Biochemist: The target is a short-chain dehydrogenase from Thermodesulfobacteriota, and the binder is a 92-residue minibinder.

Target: MKLENKVVVVTGANGGIGEVLVKALLDKGAAKVYAAARTTAAVAELVQQHGGRVVAVQLDITDPSSVAAAAEQCRDLDLLINNAGVNRCAWFMAPTAMESAREEMEVNYFGTLGMCRAFAPLLASRGGGAIVNVCSIIGLVNLPVNGTYCASKAAGHSLLQGLRAELAARNILVVGVYPGPVDTKMTAGQEMPKTTPDQVAAAIVRGLENGDEDIFPDPMSQGVHLGLEKNPKQVEKEFAAMIPG

Starting design: MTEEEFRLYMLMVRFIMKDTKGMSKETRKNWAEKIQKAALIGKLAKVFKEMKDYAKKNFEKLSEKGKKEGEKLIKYYEENKEKLDKLIEKEE

In silico complex, binder last:
Amino acid sequence: MKLENKVVVVTGANGGIGEVLVKALLDKGAAKVYAAARTTAAVAELVQQHGGRVVAVQLDITDPSSVAAAAEQCRDLDLLINNAGVNRCAWFMAPTAMESAREEMEVNYFGTLGMCRAFAPLLASRGGGAIVNVCSIIGLVNLPVNGTYCASKAAGHSLLQGLRAELAARNILVVGVYPGPVDTKMTAGQEMPKTTPDQVAAAIVRGLENGDEDIFPDPMSQGVHLGLEKNPKQVEKEFAAMIPG
Amino acid sequence: MTEEEFRLYMLMVRFIMKDTKGMSKETRKNWAEKIQKAALIGKLAKVFKEMKDYAKKNFEKLSEKGKKEGEKLIKYYEENKEKLDKLIEKEE
């Protein structure tokens, strides 16, 4: 998909990868970006920086009426980027695991599915388009310190595979993005190699222009992808060994 | 990234993540940034040798978990020295 003159909806536009992605889309010639966040105040600076090319959208992806209102407001979209997500950093056996798991599934899986269900018909009615889901490389292999988060991202990966098959006849490109650690508030205080949000945004834009179905934007995600093709049990053991001291 | 490069990458990441009490937060951050840059420009074998030298030089200052991971990193370099030194030459 060429991004010039396209209308894009970006969820979770108020930080992390989302903010940088809005800027990268505009730099590639997007006509308009709907910057969606739980409050319009959270994206007010983006709107000010980019004038009429960025439109704030109030959106809680876990609220069906909020999703319906956003779909009505953004009917002219060509591209949906599902970037909103949460990570509660819970182990499966932690006292908080059930609460964390339910919240992560509600946002990362059910919220994303609701967005796809609301927006895919709009894309189809316009003759096609694209849906991008920001997954995670730890949706393809579990990192125990984020165990419940990893499960929610695995569900999102499975969601993408199914949607790609269902929407192919509608001329809708379905794209999964599988970042490793990204230098954001979500990973603050973790002293590990991290890619920049800029690098992830650039990889998403290139993958969309190339028609890629899966994007591994950073060295860790590329290495893990290669490893999973050759020896998935060994990759599992490597991630089990990454438990901090 | 090659399989060998990924193996070196994971050994280094485990080392800096496990030694939270011996290495300062700033030292771990500096290694993390160096590893990331090396992965992007194809110099992981060079940085791995630097980290192996750091682990040897600073061994007694490492935490118990840091010593354990440092030993794995040093052993891997020594057991694969010819292969890794050849990779370093190619990176230069």

How does the binder sit?

Structural biologist: All structures and binding effects here are computed, not measured, and may be mistaken. The binder's first helix lays Phe6 against target Gly223 and Val224, Tyr9 against Pro193 and Met220, and Met10 against Glu238, Phe239 and Met242. Its second helix follows the target's Glu191 to Lys194 loop and reaches Pro219. Binder Lys18 and Lys65 meet the target's C-terminal tail, Ile243 to Gly245.

Biochemist: What do Arg14Lys and Met17Pro do in the first helix?

Structural biologist: The design ranks worse. Arg14 lay against target Ala241 and Met242, and Met17 against Met192 and Pro244, but the mutant cannot be placed reliably. Proline may disrupt the helix, though the two effects cannot be separated.

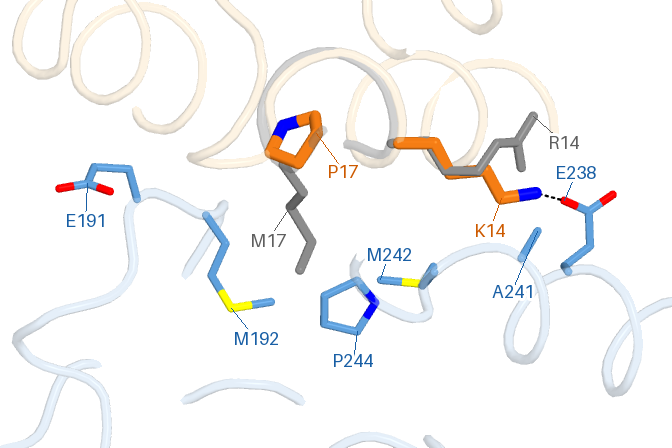
Arg14Lys and Met17Pro near target Met192, Ala241, Met242 and Pro244, with old side chains gray, new ones orange and target residues blue. These views use one predicted model apiece and draw its polar contacts as dashes; some don't hold up in repeat predictions, and the text doesn't count them.

Biochemist: And Arg28Gln, in the second helix?

Structural biologist: It is predicted to be harmless, ranking about the same, and is not kept. Glutamine touches target Glu191 as arginine did, so the charge seems dispensable. Binder Lys29 replaces Lys25 against that glutamate.

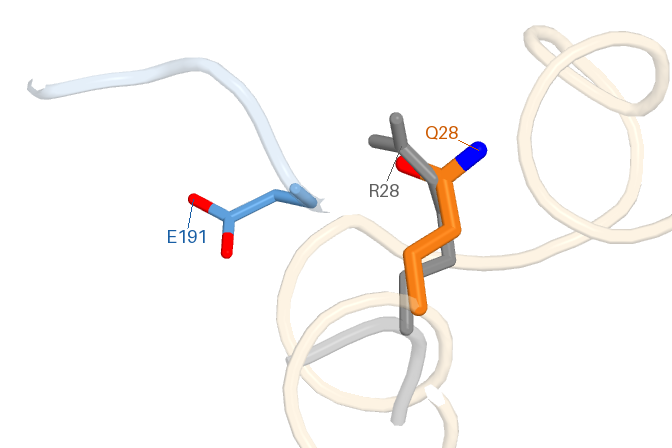
Arg28Gln beside target Glu191.

Biochemist: What about Glu33Lys with Leu40Glu?

Structural biologist: This is a better predicted binder and becomes the current lead. Position 33 has no stable target contact either way. Leu40 rested on target Pro219, whereas glutamate only grazes it and Gln199, and binder Lys29 gains contact with Glu191. These contacts don't explain the gain or say which mutation provides it.

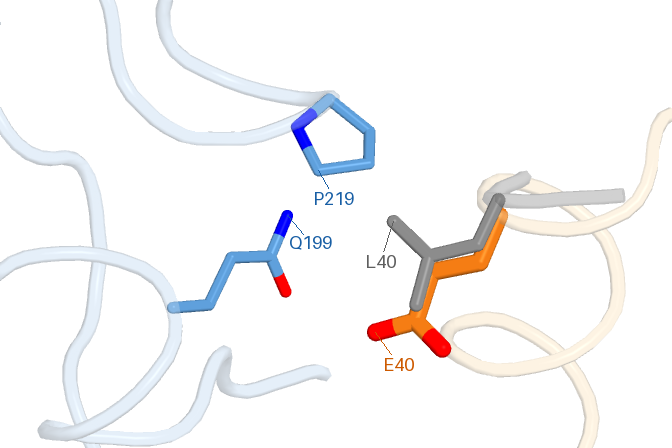
Leu40Glu near target Gln199 and Pro219.

Biochemist: How do Lys18Arg and Gln36Asn compare with that lead?

Structural biologist: The calculation disfavors them. Arg18 hydrogen-bonds to the target backbone at Ala241 and Ile243, but lacks lysine's packing against Ile243 and its backbone bond to Gly245. The shorter Asn36 keeps the hydrogen bond to target Lys194 but stops lying against it and Pro193. Either loss could matter.

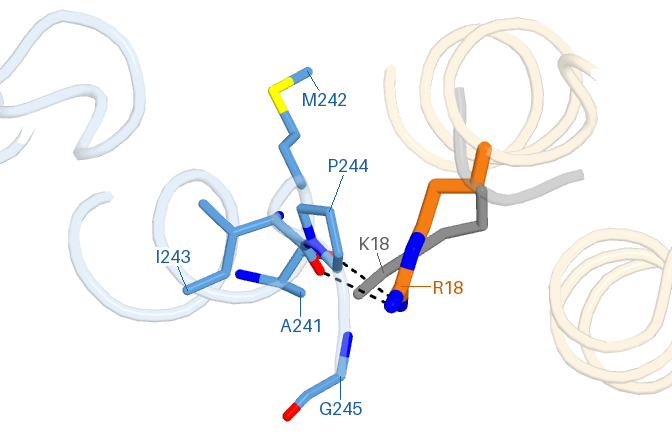
Lys18Arg beside target Ala241 to Gly245.

Biochemist: Suppose we combine Val13Gln and Lys25Pro?

Structural biologist: That gives a poorer predicted binder. Gln13 keeps target Pro193 and adds Met242, but brings a polar amide into nonpolar surroundings. Pro25 scarcely reaches target Glu191, where lysine made contact, and binder Met17 loses a backbone bond to Gly245.

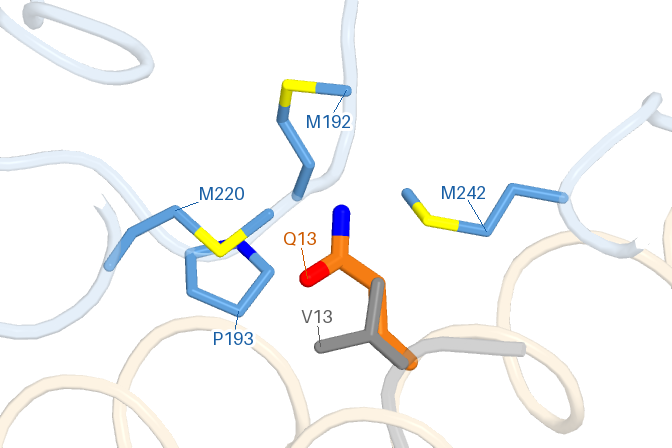
Val13Gln among target Met192, Pro193, Met220 and Met242.

Biochemist: What happens with Phe6Val and Lys29Pro?

Structural biologist: The design ranks far worse. Phe6 covered target Gly223 and Val224, and Lys29 touched Glu191; now no dependable binding position emerges. Valine may be too small for the surface a glycine leaves open, and proline may distort the second helix.

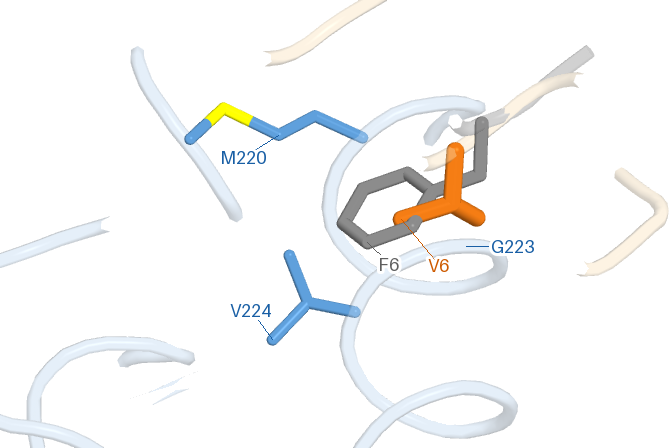
Phe6Val near target Met220, Gly223 and Val224.

Biochemist: And Lys29Asn with Glu40Lys?

Structural biologist: Together they are predicted to be harmful. Asn29 still touches target Glu191, and Lys40 skims Gln199 and Pro219 as glutamate did. Binder Lys25 even gains a salt bridge to Glu191, so the contacts leave the decline unexplained.

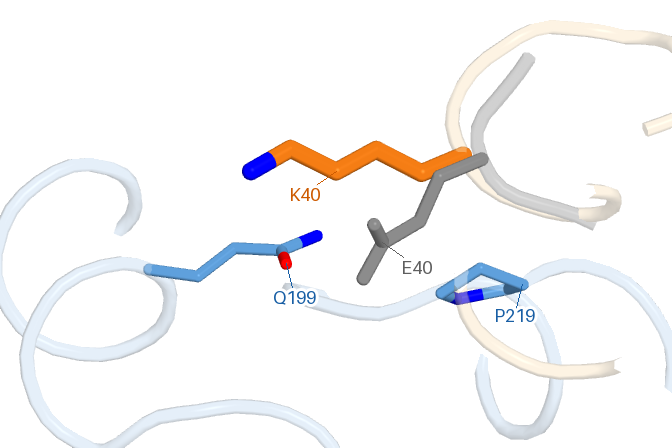
Glu40Lys near target Gln199 and Pro219.

Biochemist: What does Ala39Val do alone?

Structural biologist: It ranks worse. Both side chains meet target Pro219, but at the target's tail, binder Met17 loses its bond to Gly245 and Lys18 its packing against Ile243. The bulkier, branched valine may nudge the binder out of position.

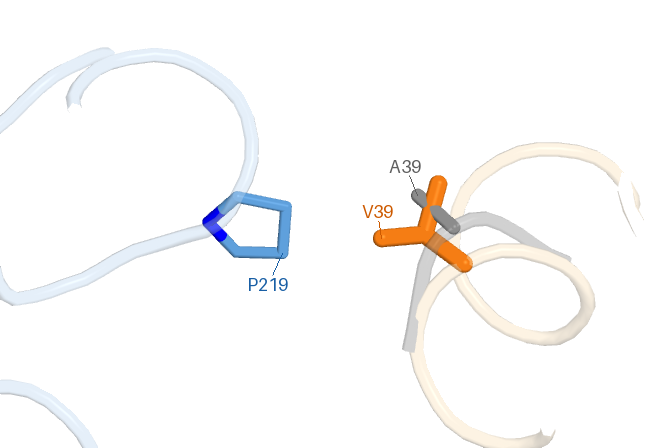
Ala39Val beside target Pro219.

Biochemist: And Lys18Val?

Structural biologist: The calculation favors it, so it joins the current lead. Valine gives up lysine's contacts with target Ile243 but keeps the backbone bond to Gly245. Binder Met17 loses its own bond there, while Thr20 gains Pro244, Lys21 gains Gly245, and Lys65 hydrogen-bonds to the Ile243 backbone. A shorter side chain seems to let the tail settle against these other residues.

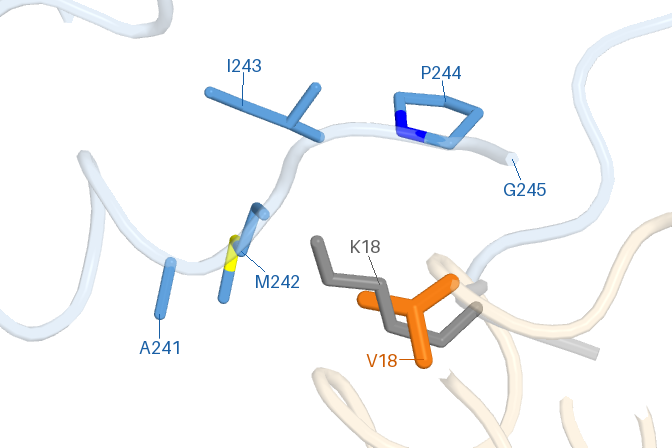
Lys18Val beside target Ala241 to Gly245.

Biochemist: How do Tyr9Leu and Gln36Ile fare?

Structural biologist: They make a poorer predicted binder. Leu9 keeps target Met220 but loses Pro193. Ile36 retains Pro193 and Lys194 and adds Pro219, yet cannot make glutamine's hydrogen bond to the Lys194 backbone. That is a plausible cost, though binder Met10 also loses Phe239, and Thr20 a bond to Gly245.

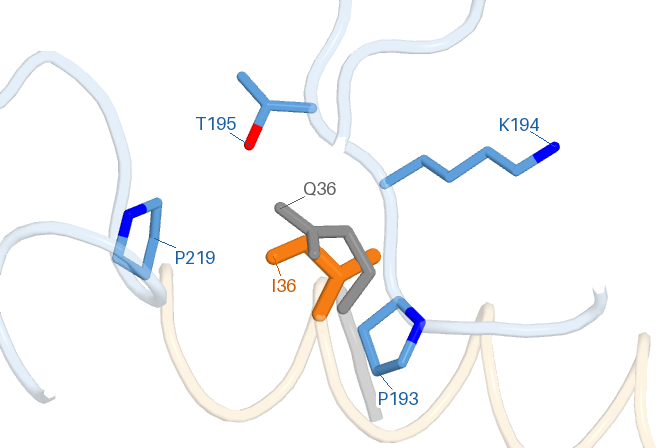
Gln36Ile among target Pro193, Lys194, Thr195 and Pro219.

Biochemist: What about Lys25Tyr and Lys65Ile?

Structural biologist: The pair is disfavored by the calculation. Tyr25 adds a hydrogen bond to target Glu191. In the fourth helix, Ile65 still touches target Gly245 but forfeits lysine's bonds to the Ile243 and Pro244 backbone, and binder Thr20 slips off Pro244. Loosening the tail may outweigh the new bond.

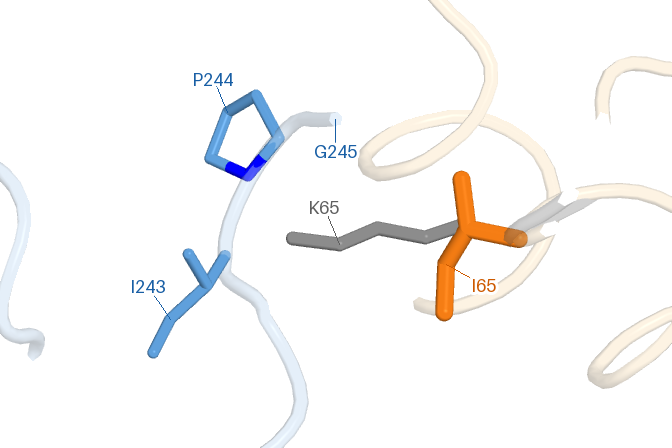
Lys65Ile beside target Ile243, Pro244 and Gly245.

Biochemist: And Phe59Trp, in the third helix?

Structural biologist: It ranks about level with the current lead, which stays. Neither ring makes lasting contact with the target, consistent with the lack of effect.

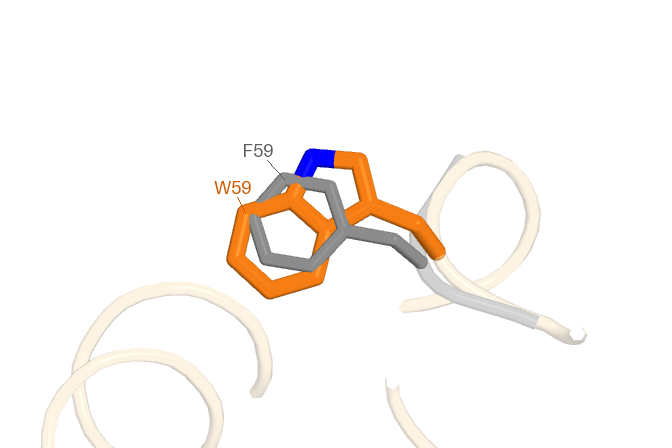
Phe59Trp, with no target residue near enough to draw.

Biochemist: What comes of Val18Lys with Ala39Ile?

Structural biologist: A much poorer predicted binder. Lys18 bonds to the target backbone at Ala241 and Ile243 instead of Gly245, binder Thr20 and Lys21 lose packing against the tail, and Arg14 loses a salt bridge to Glu238. Ile39 still meets target Pro219. Both mutations probably contribute, since one undoes a gain and the other adds bulk where valine already ranked worse.

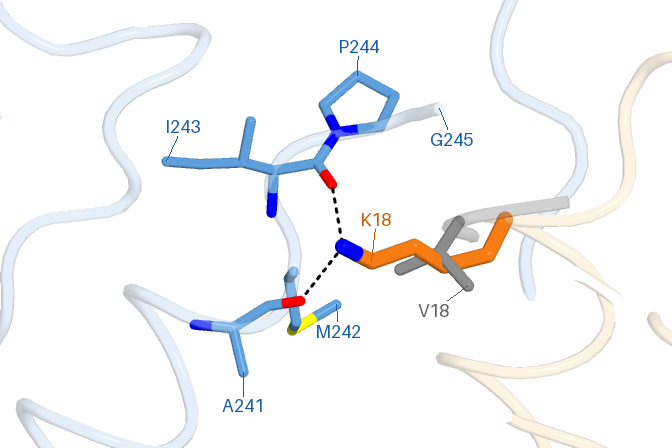
Val18Lys beside target Ala241 to Gly245.

Biochemist: And Thr20Asn with Ile35Tyr?

Structural biologist: They are predicted to be very harmful. In the binder's loop, Asn20 touches target Gly245 but loses threonine's hydrogen bond to it and the contact with Pro244. Tyr35 stays on target Pro193, while binder Tyr9 and Gln36 lose that proline, perhaps crowded out by the large ring.

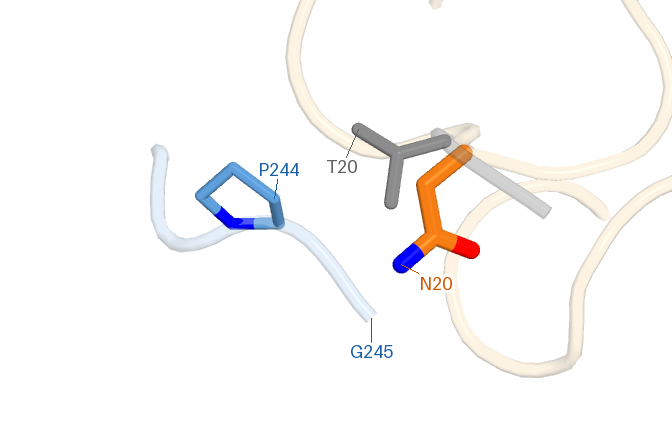
Thr20Asn beside target Pro244 and Gly245.

Biochemist: How about Tyr9Trp and Glu40Tyr?

Structural biologist: That design ranks much worse. Tyr40 hydrogen-bonds to target Thr195 and lies against Gln199 and Pro219, all of which glutamate only brushed. Trp9 keeps Met220 but loses Pro193, and binder Thr20 loses its bond to Gly245. The larger rings may fit poorly despite the added contacts.

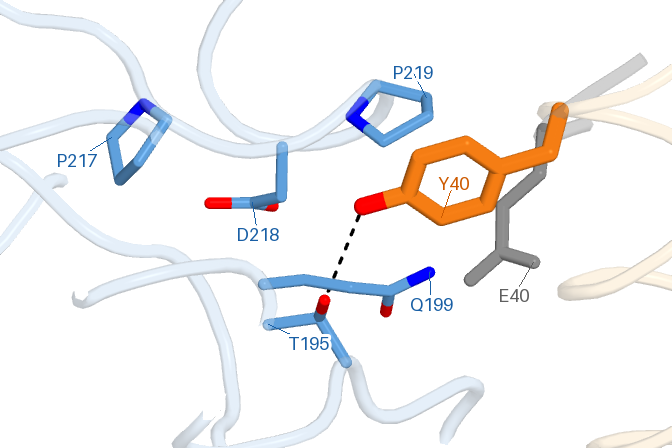
Glu40Tyr near target Thr195, Gln199 and Pro219.

Biochemist: And Tyr9Leu with Met10Ile?

Structural biologist: The combination is predicted to be helpful and becomes the current lead. Leu9 again keeps target Met220 and loses Pro193. Ile10 holds Met242 and trades Phe239 for Met220 and Glu238, while binder Val13 also reaches Met220. This suggests a snugger nonpolar cluster around that methionine. Leu9 also appeared in a design that ranked worse, so its own contribution is unclear.

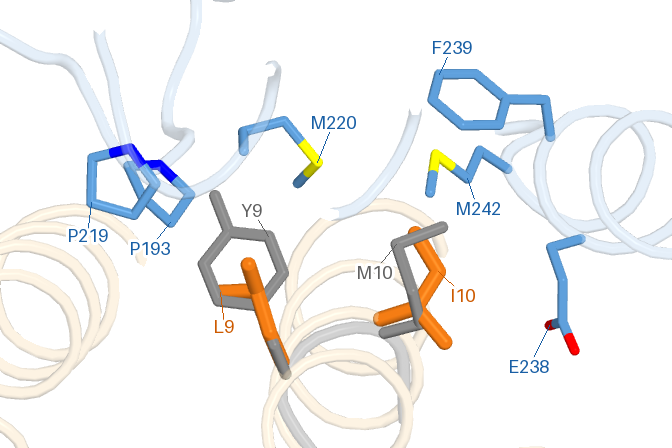
Met10Ile and Tyr9Leu near target Pro193, Met220, Glu238, Phe239 and Met242.

Biochemist: What does Ile35Glu do?

Structural biologist: It is strongly disfavored by the calculation. Glutamate still meets target Pro193, but a carboxylate is probably costly against that nonpolar ring. Binder Gln36 also loses Pro193, Ala39 loses Pro219, and Lys21 loses Gly245.

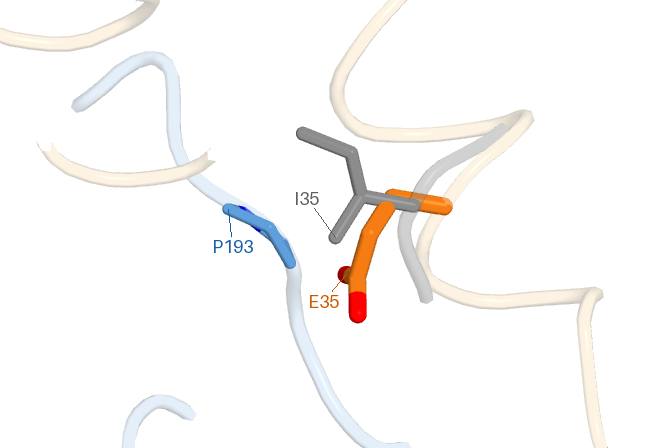
Ile35Glu beside target Pro193.

Biochemist: And Glu40Arg with Lys65Arg?

Structural biologist: The result is a far poorer predicted binder. Arg40 just brushes target Gln199, losing glutamate's faint contacts with Thr195 and Pro219. Arg65 keeps the bond to target Ile243 and lies against it and Gly245, but drops the bond to Pro244. These modest changes don't readily explain so large a fall.

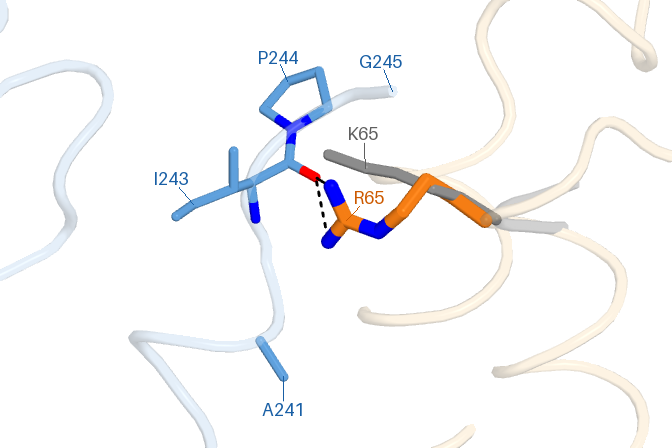
Lys65Arg near target Ala241, Ile243, Pro244 and Gly245.

Biochemist: Which design is best overall?

Structural biologist: The one carrying Tyr9Leu, Met10Ile, Lys18Val, Glu33Lys and Leu40Glu. It ranks far better than the start, and its interface is predicted with confidence.

Final design: MTEEEFRLLILMVRFIMVDTKGMSKETRKNWAKKIQKAAEIGKLAKVFKEMKDYAKKNFEKLSEKGKKEGEKLIKYYEENKEKLDKLIEKEE

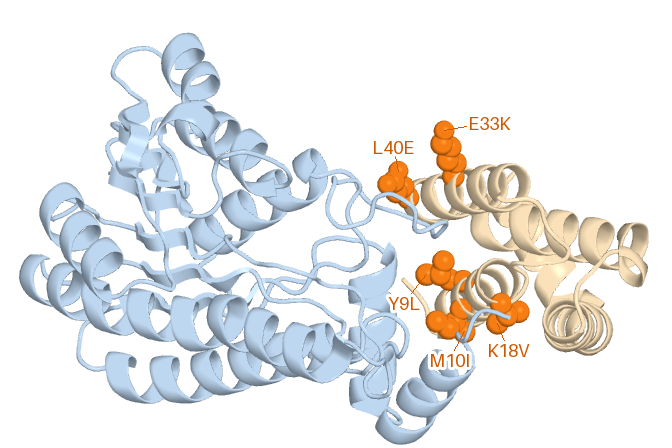
The final complex, with the target pale blue, the binder pale orange and side chains that differ from the start as orange spheres.

Biochemist: So what does this target want from a binder?

Structural biologist: The predictions favor a nonpolar face on the first helix: Phe6 over target Gly223 and Val224, Leu9, Ile10 and Val13 around Met220, and Met17 between Met192 and Met242. Binder Glu3 and Arg14 flank it with salt bridges to target Lys230 and Glu238. On the second helix, they favor nonpolar Ile35 against target Pro193, small Ala39 against Pro219, and Gln36 bonding to the Lys194 backbone. The target's tail is best served by a short Val18, with Thr20, Lys21 and hydrogen-bonding Lys65 around it.

Single mutations argue against negative charge at binder position 35, extra bulk at 39 and a return to lysine at 18. Prolines in the contacting helices, and lysine, arginine or tyrosine in place of Glu40, also look best avoided, though that evidence comes only from paired mutations.